User: What is the target, and where does the binder sit on it?

Advisor: It is an EthD domain-containing protein from Xanthomonadales, possibly one domain of a longer chain. The site spans a helical surface, adjoining strands and a loop.

User: Here are the sequences, with a 91-residue minibinder as the first baseline.

Target: MIRLNILYPNTPGTRFDIDYYLATHMPMAKRLFGDVLKEVTLEYGMAGVEPGSPPAYIMSCHMRFESIEAFMDAWSQIGEQLGGDIPNYTDAAPLIQFSRIVPFD

Starting binder: MPKLRRTFRVGSRTYTATMRSVPRFGPNPDEHLIFLLLEDEDGVTDYAFLAEDVEFPPSELEAALAGDEEAFERLAERVFRRVRRRLEREQ

This is the structural model for those sequences.
Amino acid sequence: MIRLNILYPNTPGTRFDIDYYLATHMPMAKRLFGDVLKEVTLEYGMAGVEPGSPPAYIMSCHMRFESIEAFMDAWSQIGEQLGGDIPNYTDAAPLIQFSRIVPFD
Amino acid sequence: MPKLRRTFRVGSRTYTATMRSVPRFGPNPDEHLIFLLLEDEDGVTDYAFLAEDVEFPPSELEAALAGDEEAFERLAERVFRRVRRRLEREQ
């Protein structure tokens, strides 16, 4: 099990259309990935921990897949459409990584 | 998109290398990246995106990224040879 982490930095002047993201982009991502996408968590930035500071990320998306290869098989088919939609909701350059899920009780 | 897979026996272990072209992550998906995955019997042991500053000819890398399947195959053969040699040195 792996997670794809997609973090949208909160740099000054960044545009992020959350209504489009939630109403159009993310539903499209779920439809295009189908059963390959096992789980999605979205986190909207509230605040930084220093008084009055803005959040470091406007939005964080965490998608779970069985493996990197399963993700890459899907991404090779749908990535142009899904990635090409990014300018419709943000001008941020997302930070993207693969993460191994580490069990913790 | 192009994808090639090669299995190696190195000593008593079996490895599988997969090389594939994928759209760049983020807002410029018309650009492509070459992804390399290495696995053994126990799972994933390494992965990387191939960069221009590796020892491969820049024109071959550019052609493979542009979708030239023959260039991709030639590049893959070079990558798989390097992976095998690395694994042999580590044994």

How do they meet?

Advisor: All structures and binding effects here come from computation, with none measured. The binder's strands lie against the target's hydrophobic Ile68 and Met72 and acidic Glu69 and Asp73. A binder loop carrying Phe25 and Pro27 reaches target Trp75, Phe98 and Ile86.

User: What do the binder replacements F35W and L50D do?

Advisor: Together they are predicted to be tolerated, without gain, so the baseline stays. The larger Trp35 keeps target Met72 and trades Ile68 for Phe98, while some contacts elsewhere lapse. Position 50 has no steady target contact either way.

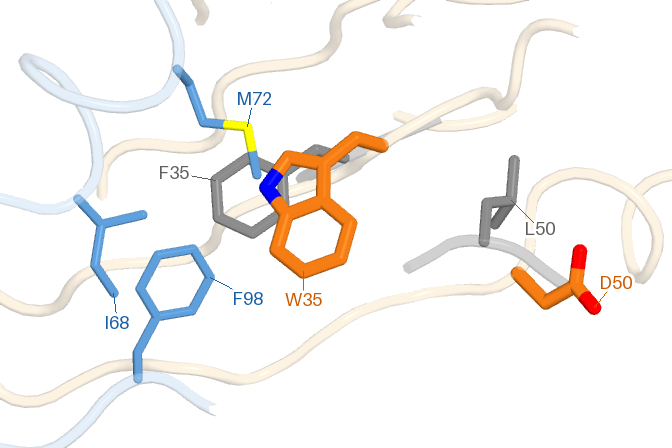
F35W and L50D with target Ile68, Met72 and Phe98, showing old side chains in gray, new ones in orange and target residues in blue. The close-ups each come from a single predicted structure, whose polar contacts are dashed; the text goes by what most predictions agree on, which may be fewer bonds.

User: What about R20K, P23I, G26L and H32K?

Advisor: This candidate is predicted to be severely damaging, with no reliable binding pose. In the baseline, Arg20 pairs with target Asp73, Pro23 rests on Trp75, and His32 hydrogen-bonds to Glu80. Losing proline's rigidity and glycine's freedom might distort the loop, but no single cause is isolated.

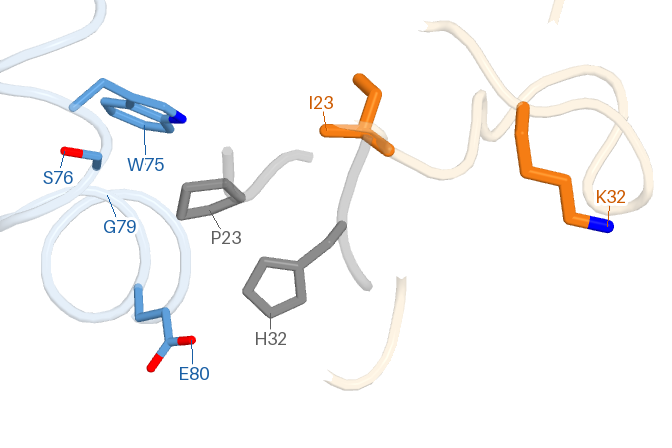
P23I and H32K overlaid on the baseline's pose, with target Trp75, Ser76, Gly79 and Glu80.

User: And K3S with R24F?

Advisor: The pair is predicted to be very damaging, leaving the binder's placement uncertain. Serine cannot reproduce Lys3's salt bridges to target Glu69 and Asp73, a plausible cause. Arg24 only grazes target Trp75, though its replacement could also matter.

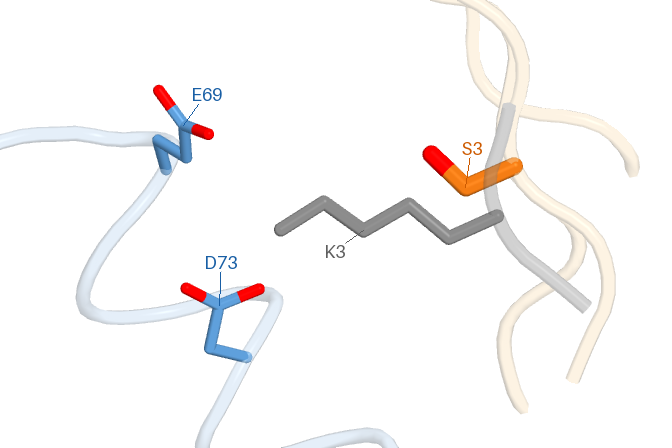
K3S beside target Glu69 and Asp73.

User: How do R20E, R24L, P27K and F49P fare?

Advisor: They are predicted to be highly damaging, and no dependable pose emerges. Glu20 would bring a negative charge toward target Asp73, and proline could disrupt the strand where Phe49 meets target Met72. Both explanations are inferences.

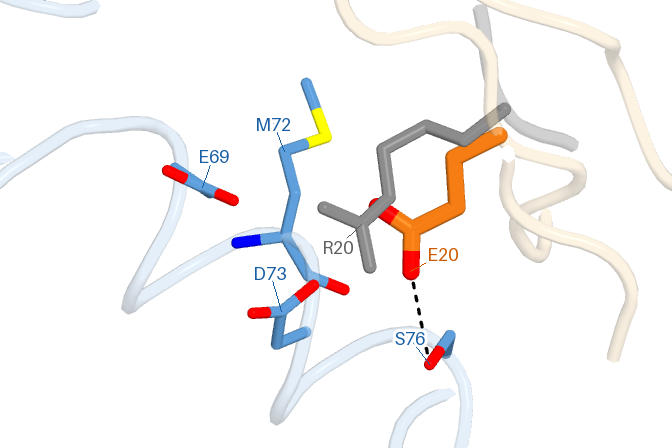
R20E with target Glu69, Met72, Asp73 and Ser76.

User: What happens with P27H and L37M?

Advisor: This candidate is predicted to be strongly advantageous and becomes the baseline. His27 keeps proline's contacts with target Ile86 and Pro87, reaches Asp91, and hydrogen-bonds to the Ala92 backbone. Met37 lies against target Glu69, which leucine hardly reached. Binder Asp30 also no longer sits near the like-charged target Glu80. Any of these may contribute.

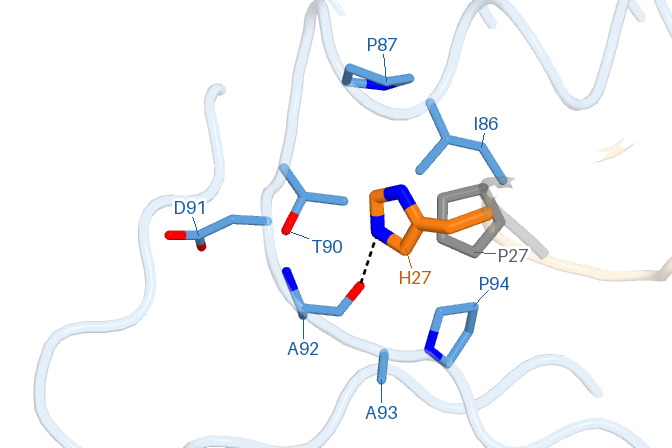
P27H with target Ile86, Pro87 and the loop from Thr90 to Pro94.

User: What of H27F with F35Y?

Advisor: These are predicted to be damaging, so the baseline holds. Phe27 spreads along the target loop but cannot make histidine's hydrogen bond to Ala92. Tyr35 retains target Met72 and loses Ile68. Added ring contact apparently fails to offset these losses.

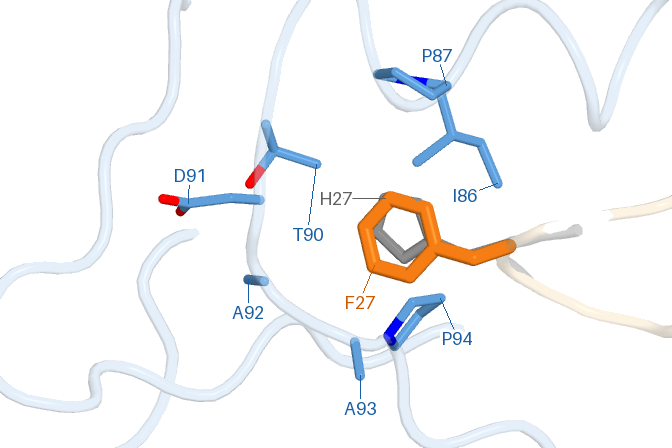
H27F with target Ile86, Pro87, Asp91, Ala92 and Ala93.

User: What does F25M do alone?

Advisor: It is predicted to be tolerated, but is not carried forward. Flexible methionine keeps target Phe71, Trp75 and Phe98, exchanging Met72 for Ile96. This hydrophobic pocket seems not to require an aromatic ring.

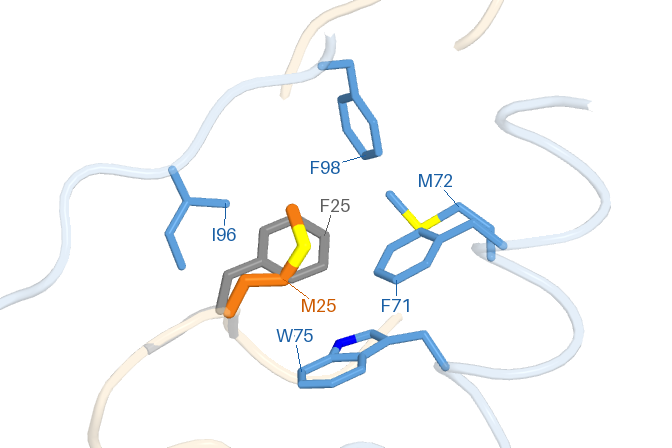
F25M among target Phe71, Met72, Trp75, Ile96 and Phe98.

User: And P29A?

Advisor: That too is predicted to be tolerated, leaving the baseline unchanged. Pro29 touches target Glu80, Gly83 and Gly84, whereas the smaller alanine touches only Gly83, suggesting the other contacts add little.

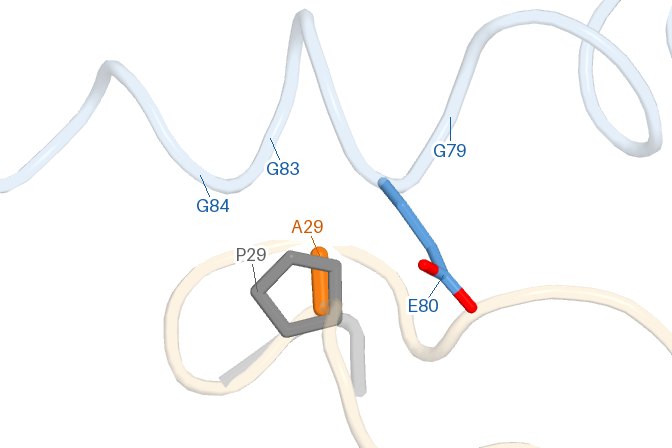
P29A with target Gly79, Glu80, Gly83 and Gly84.

User: Suppose R5K, R20M, F25M and P29A come together?

Advisor: The combination is predicted to be advantageous and is the new baseline. Lys5 forms a salt bridge with target Glu69, where Arg5 has no steady contact in the preceding baseline. Met20 gives up arginine's bridges to target Glu69 and Asp73 but stays on Met72. Met25 now reaches target Leu4, and Ala29 keeps Gly83. Since F25M and P29A are each neutral alone, the gain probably involves the other replacements or their interplay.

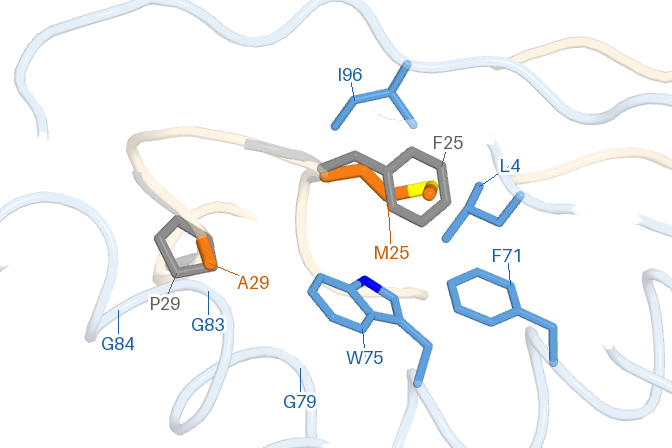
F25M and P29A with target Leu4, Phe71, Trp75, Gly83 and Ile96.

User: What about Y47L?

Advisor: This replacement is predicted to be advantageous and joins the baseline. Both side chains touch target Ile68 and Phe98, so the contacts do not explain the gain. Perhaps a smaller, wholly nonpolar group fits this hydrophobic patch more comfortably.

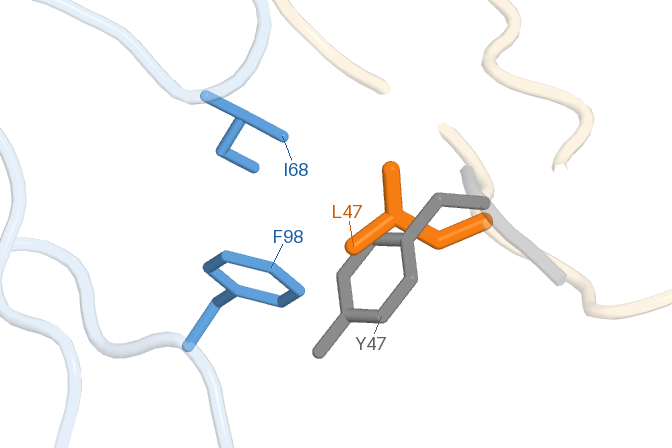
Y47L beside target Ile68 and Phe98.

User: How does K5H with P23Q fare?

Advisor: It is predicted to be severely damaging, with no trustworthy pose. Histidine, mostly uncharged, is a poor substitute for Lys5 against target Glu69. Glutamine lacks the compact ring that Pro23 seats against target Trp75, Ser76, Gly79 and Glu80. Either loss could be responsible.

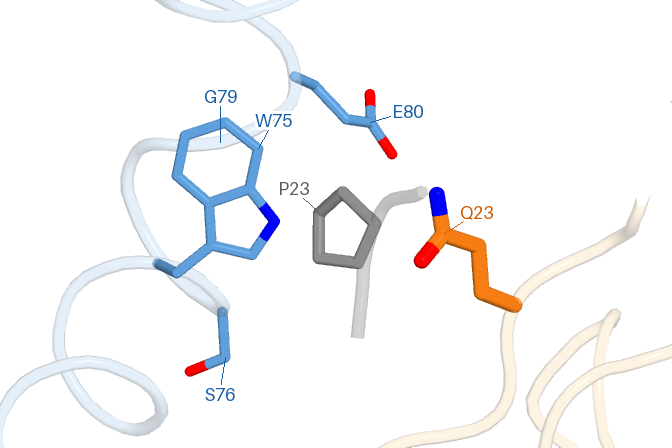
P23Q overlaid on the baseline's pose, with target Trp75, Ser76, Gly79 and Glu80.

User: And A29D with F35M?

Advisor: Together they are predicted to be very damaging. Asp29 loses target Gly83, and Met35 loses Ile68 while keeping Met72. The binder loop seems to shift as well: its Asn28 meets target Pro87, His27 leaves Ile86 and Pro87, and Met25 leaves Leu4.

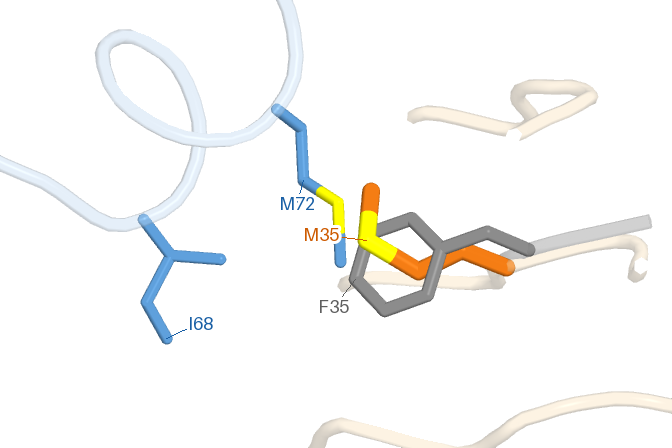
F35M with target Ile68 and Met72.

User: What do M25W and M37T do?

Advisor: The candidate is predicted to be highly damaging. Trp25 still occupies the pocket but swaps target Leu4 for Met72, and may be too bulky. The short Thr37 scarcely reaches target Ile68 and loses Glu69, both of which methionine covers.

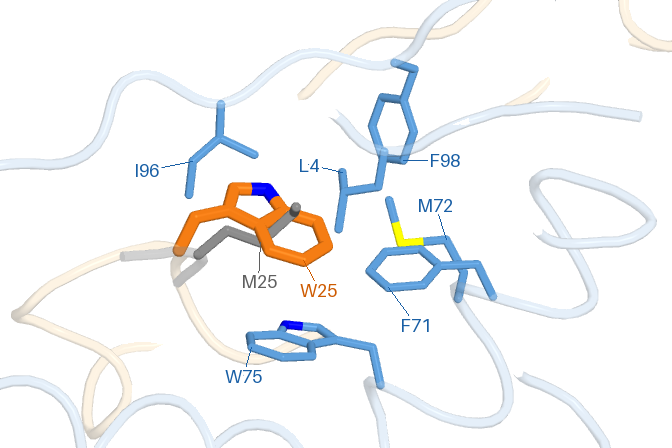
M25W among target Leu4, Phe71, Met72, Trp75, Ile96 and Phe98.

User: What about M20R, M25F, H27P and H32L?

Advisor: This set is predicted to be damaging. Arg20 regains its bridge to target Asp73, but Phe25 loses Leu4 and Ile96. Pro27 and Leu32 cannot make the histidines' hydrogen bonds to target Ala92 and Glu80, which may outweigh the restored bridge.

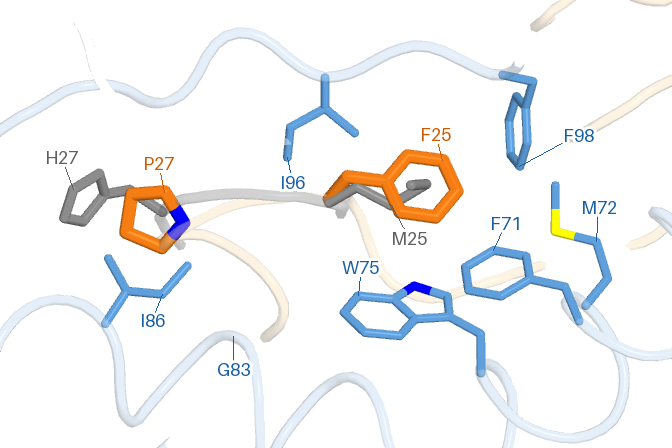
M25F and H27P with target Phe71, Met72, Trp75, Ile86, Ile96 and Phe98.

User: And K5E, H27E, F35H and F49W?

Advisor: They are predicted to be severely damaging. Glu5 turns a salt bridge with target Glu69 into a likely repulsion. Glu27 loses its hold on the target loop, His35 loses Ile68, and Trp49 loses Met72. The blame cannot be divided among them.

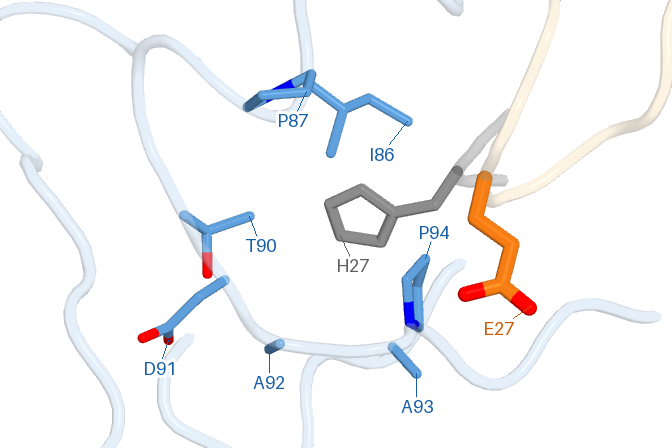
H27E with target Ile86, Pro87 and the loop from Thr90 to Pro94.

User: How about V22T, R24K, M25R and F49D?

Advisor: This candidate is predicted to be very damaging, and its pose is unresolved. Baseline Val22 and Phe49 cover target Met72, while Met25 fills the hydrophobic pocket. Polar or charged groups there would probably be costly to bury.

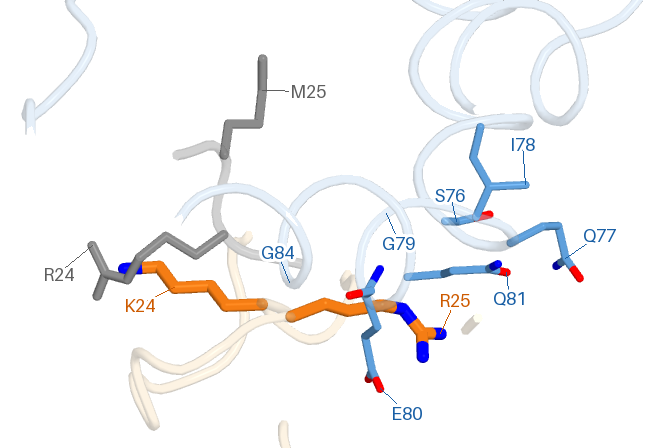
M25R and R24K overlaid on the baseline's pose, with target Ser76 through Gln81 and Gly84.

User: What does M20Q do?

Advisor: It is predicted to be tolerated, and the baseline keeps methionine. Gln20 maintains contact with target Met72 and adds a hydrogen bond to Asp73, perhaps only replacing bonds otherwise made with water.

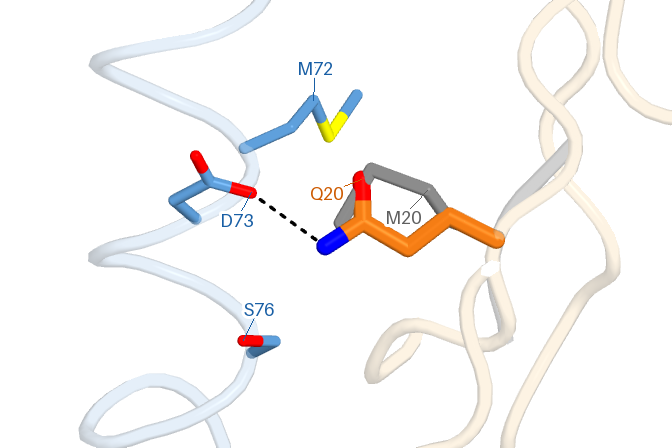
M20Q with target Met72, Asp73 and Ser76.

User: What of H27P with H32G?

Advisor: The pair is predicted to be damaging. Pro27 keeps target Ile86 and trades Pro87 for Pro94, but loses the Ala92 hydrogen bond. Gly32 loses the bond to target Glu80. This suggests that at least one histidine matters.

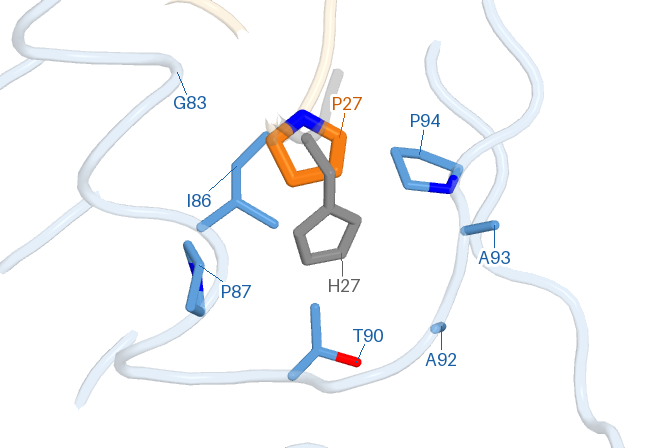
H27P with target Ile86, Pro87, Ala92 and Pro94.

User: And P23L with F49N?

Advisor: These are predicted to be highly damaging, with no convincing pose. Leucine may fit poorly where Pro23 nestles against target Trp75 and Gly79, and polar asparagine removes Phe49's hydrophobic cover of Met72.

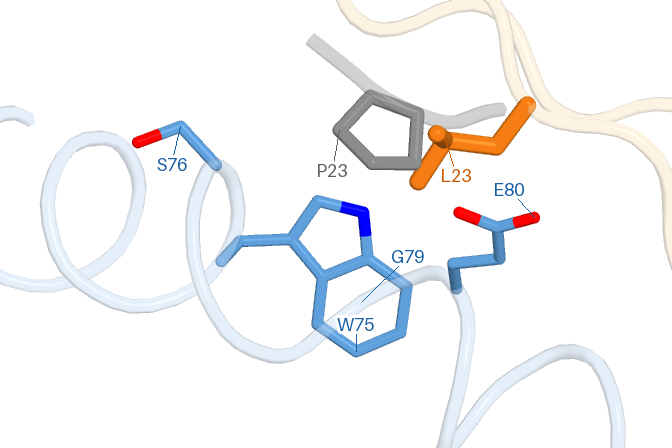
P23L overlaid on the baseline's pose, with target Trp75, Ser76, Gly79 and Glu80.

User: Which design is best overall?

Advisor: The baseline carrying R5K, R20M, F25M, P27H, P29A, L37M and Y47L is predicted to be strongly advantageous over the start, with a confidently modelled interface.

Final binder: MPKLKRTFRVGSRTYTATMMSVPRMGHNADEHLIFLMLEDEDGVTDLAFLAEDVEFPPSELEAALAGDEEAFERLAERVFRRVRRRLEREQ

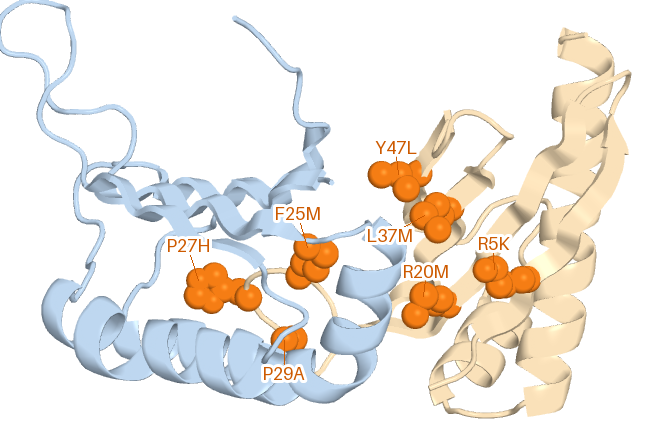
The whole final complex, with the target pale blue, the binder pale orange and side chains that differ from the start as orange spheres.

User: What does this target want from a binder?

Advisor: The predictions favor a hydrophobic center with polar partners around it. Binder position 25 suits methionine or phenylalanine in the pocket around target Phe71, Trp75 and Phe98. Val22, Phe35 and Phe49 cover target Met72, with methionine or glutamine at binder position 20. Met37 lies along target Ile68 and Glu69, and leucine is preferred to tyrosine at binder position 47, against target Ile68 and Phe98.

Around that center, the predictions favor Lys3 and Lys5 facing the target's Glu69 and Asp73, Pro23 against its Trp75, and His27 and His32 hydrogen-bonding to its Ala92 backbone and Glu80. They disfavor acidic groups at binder positions 5, 20, 27 and 29, tryptophan or arginine at 25, and replacing Pro23 or Phe49. Those cautions come from candidates with several replacements, so each is less certain individually.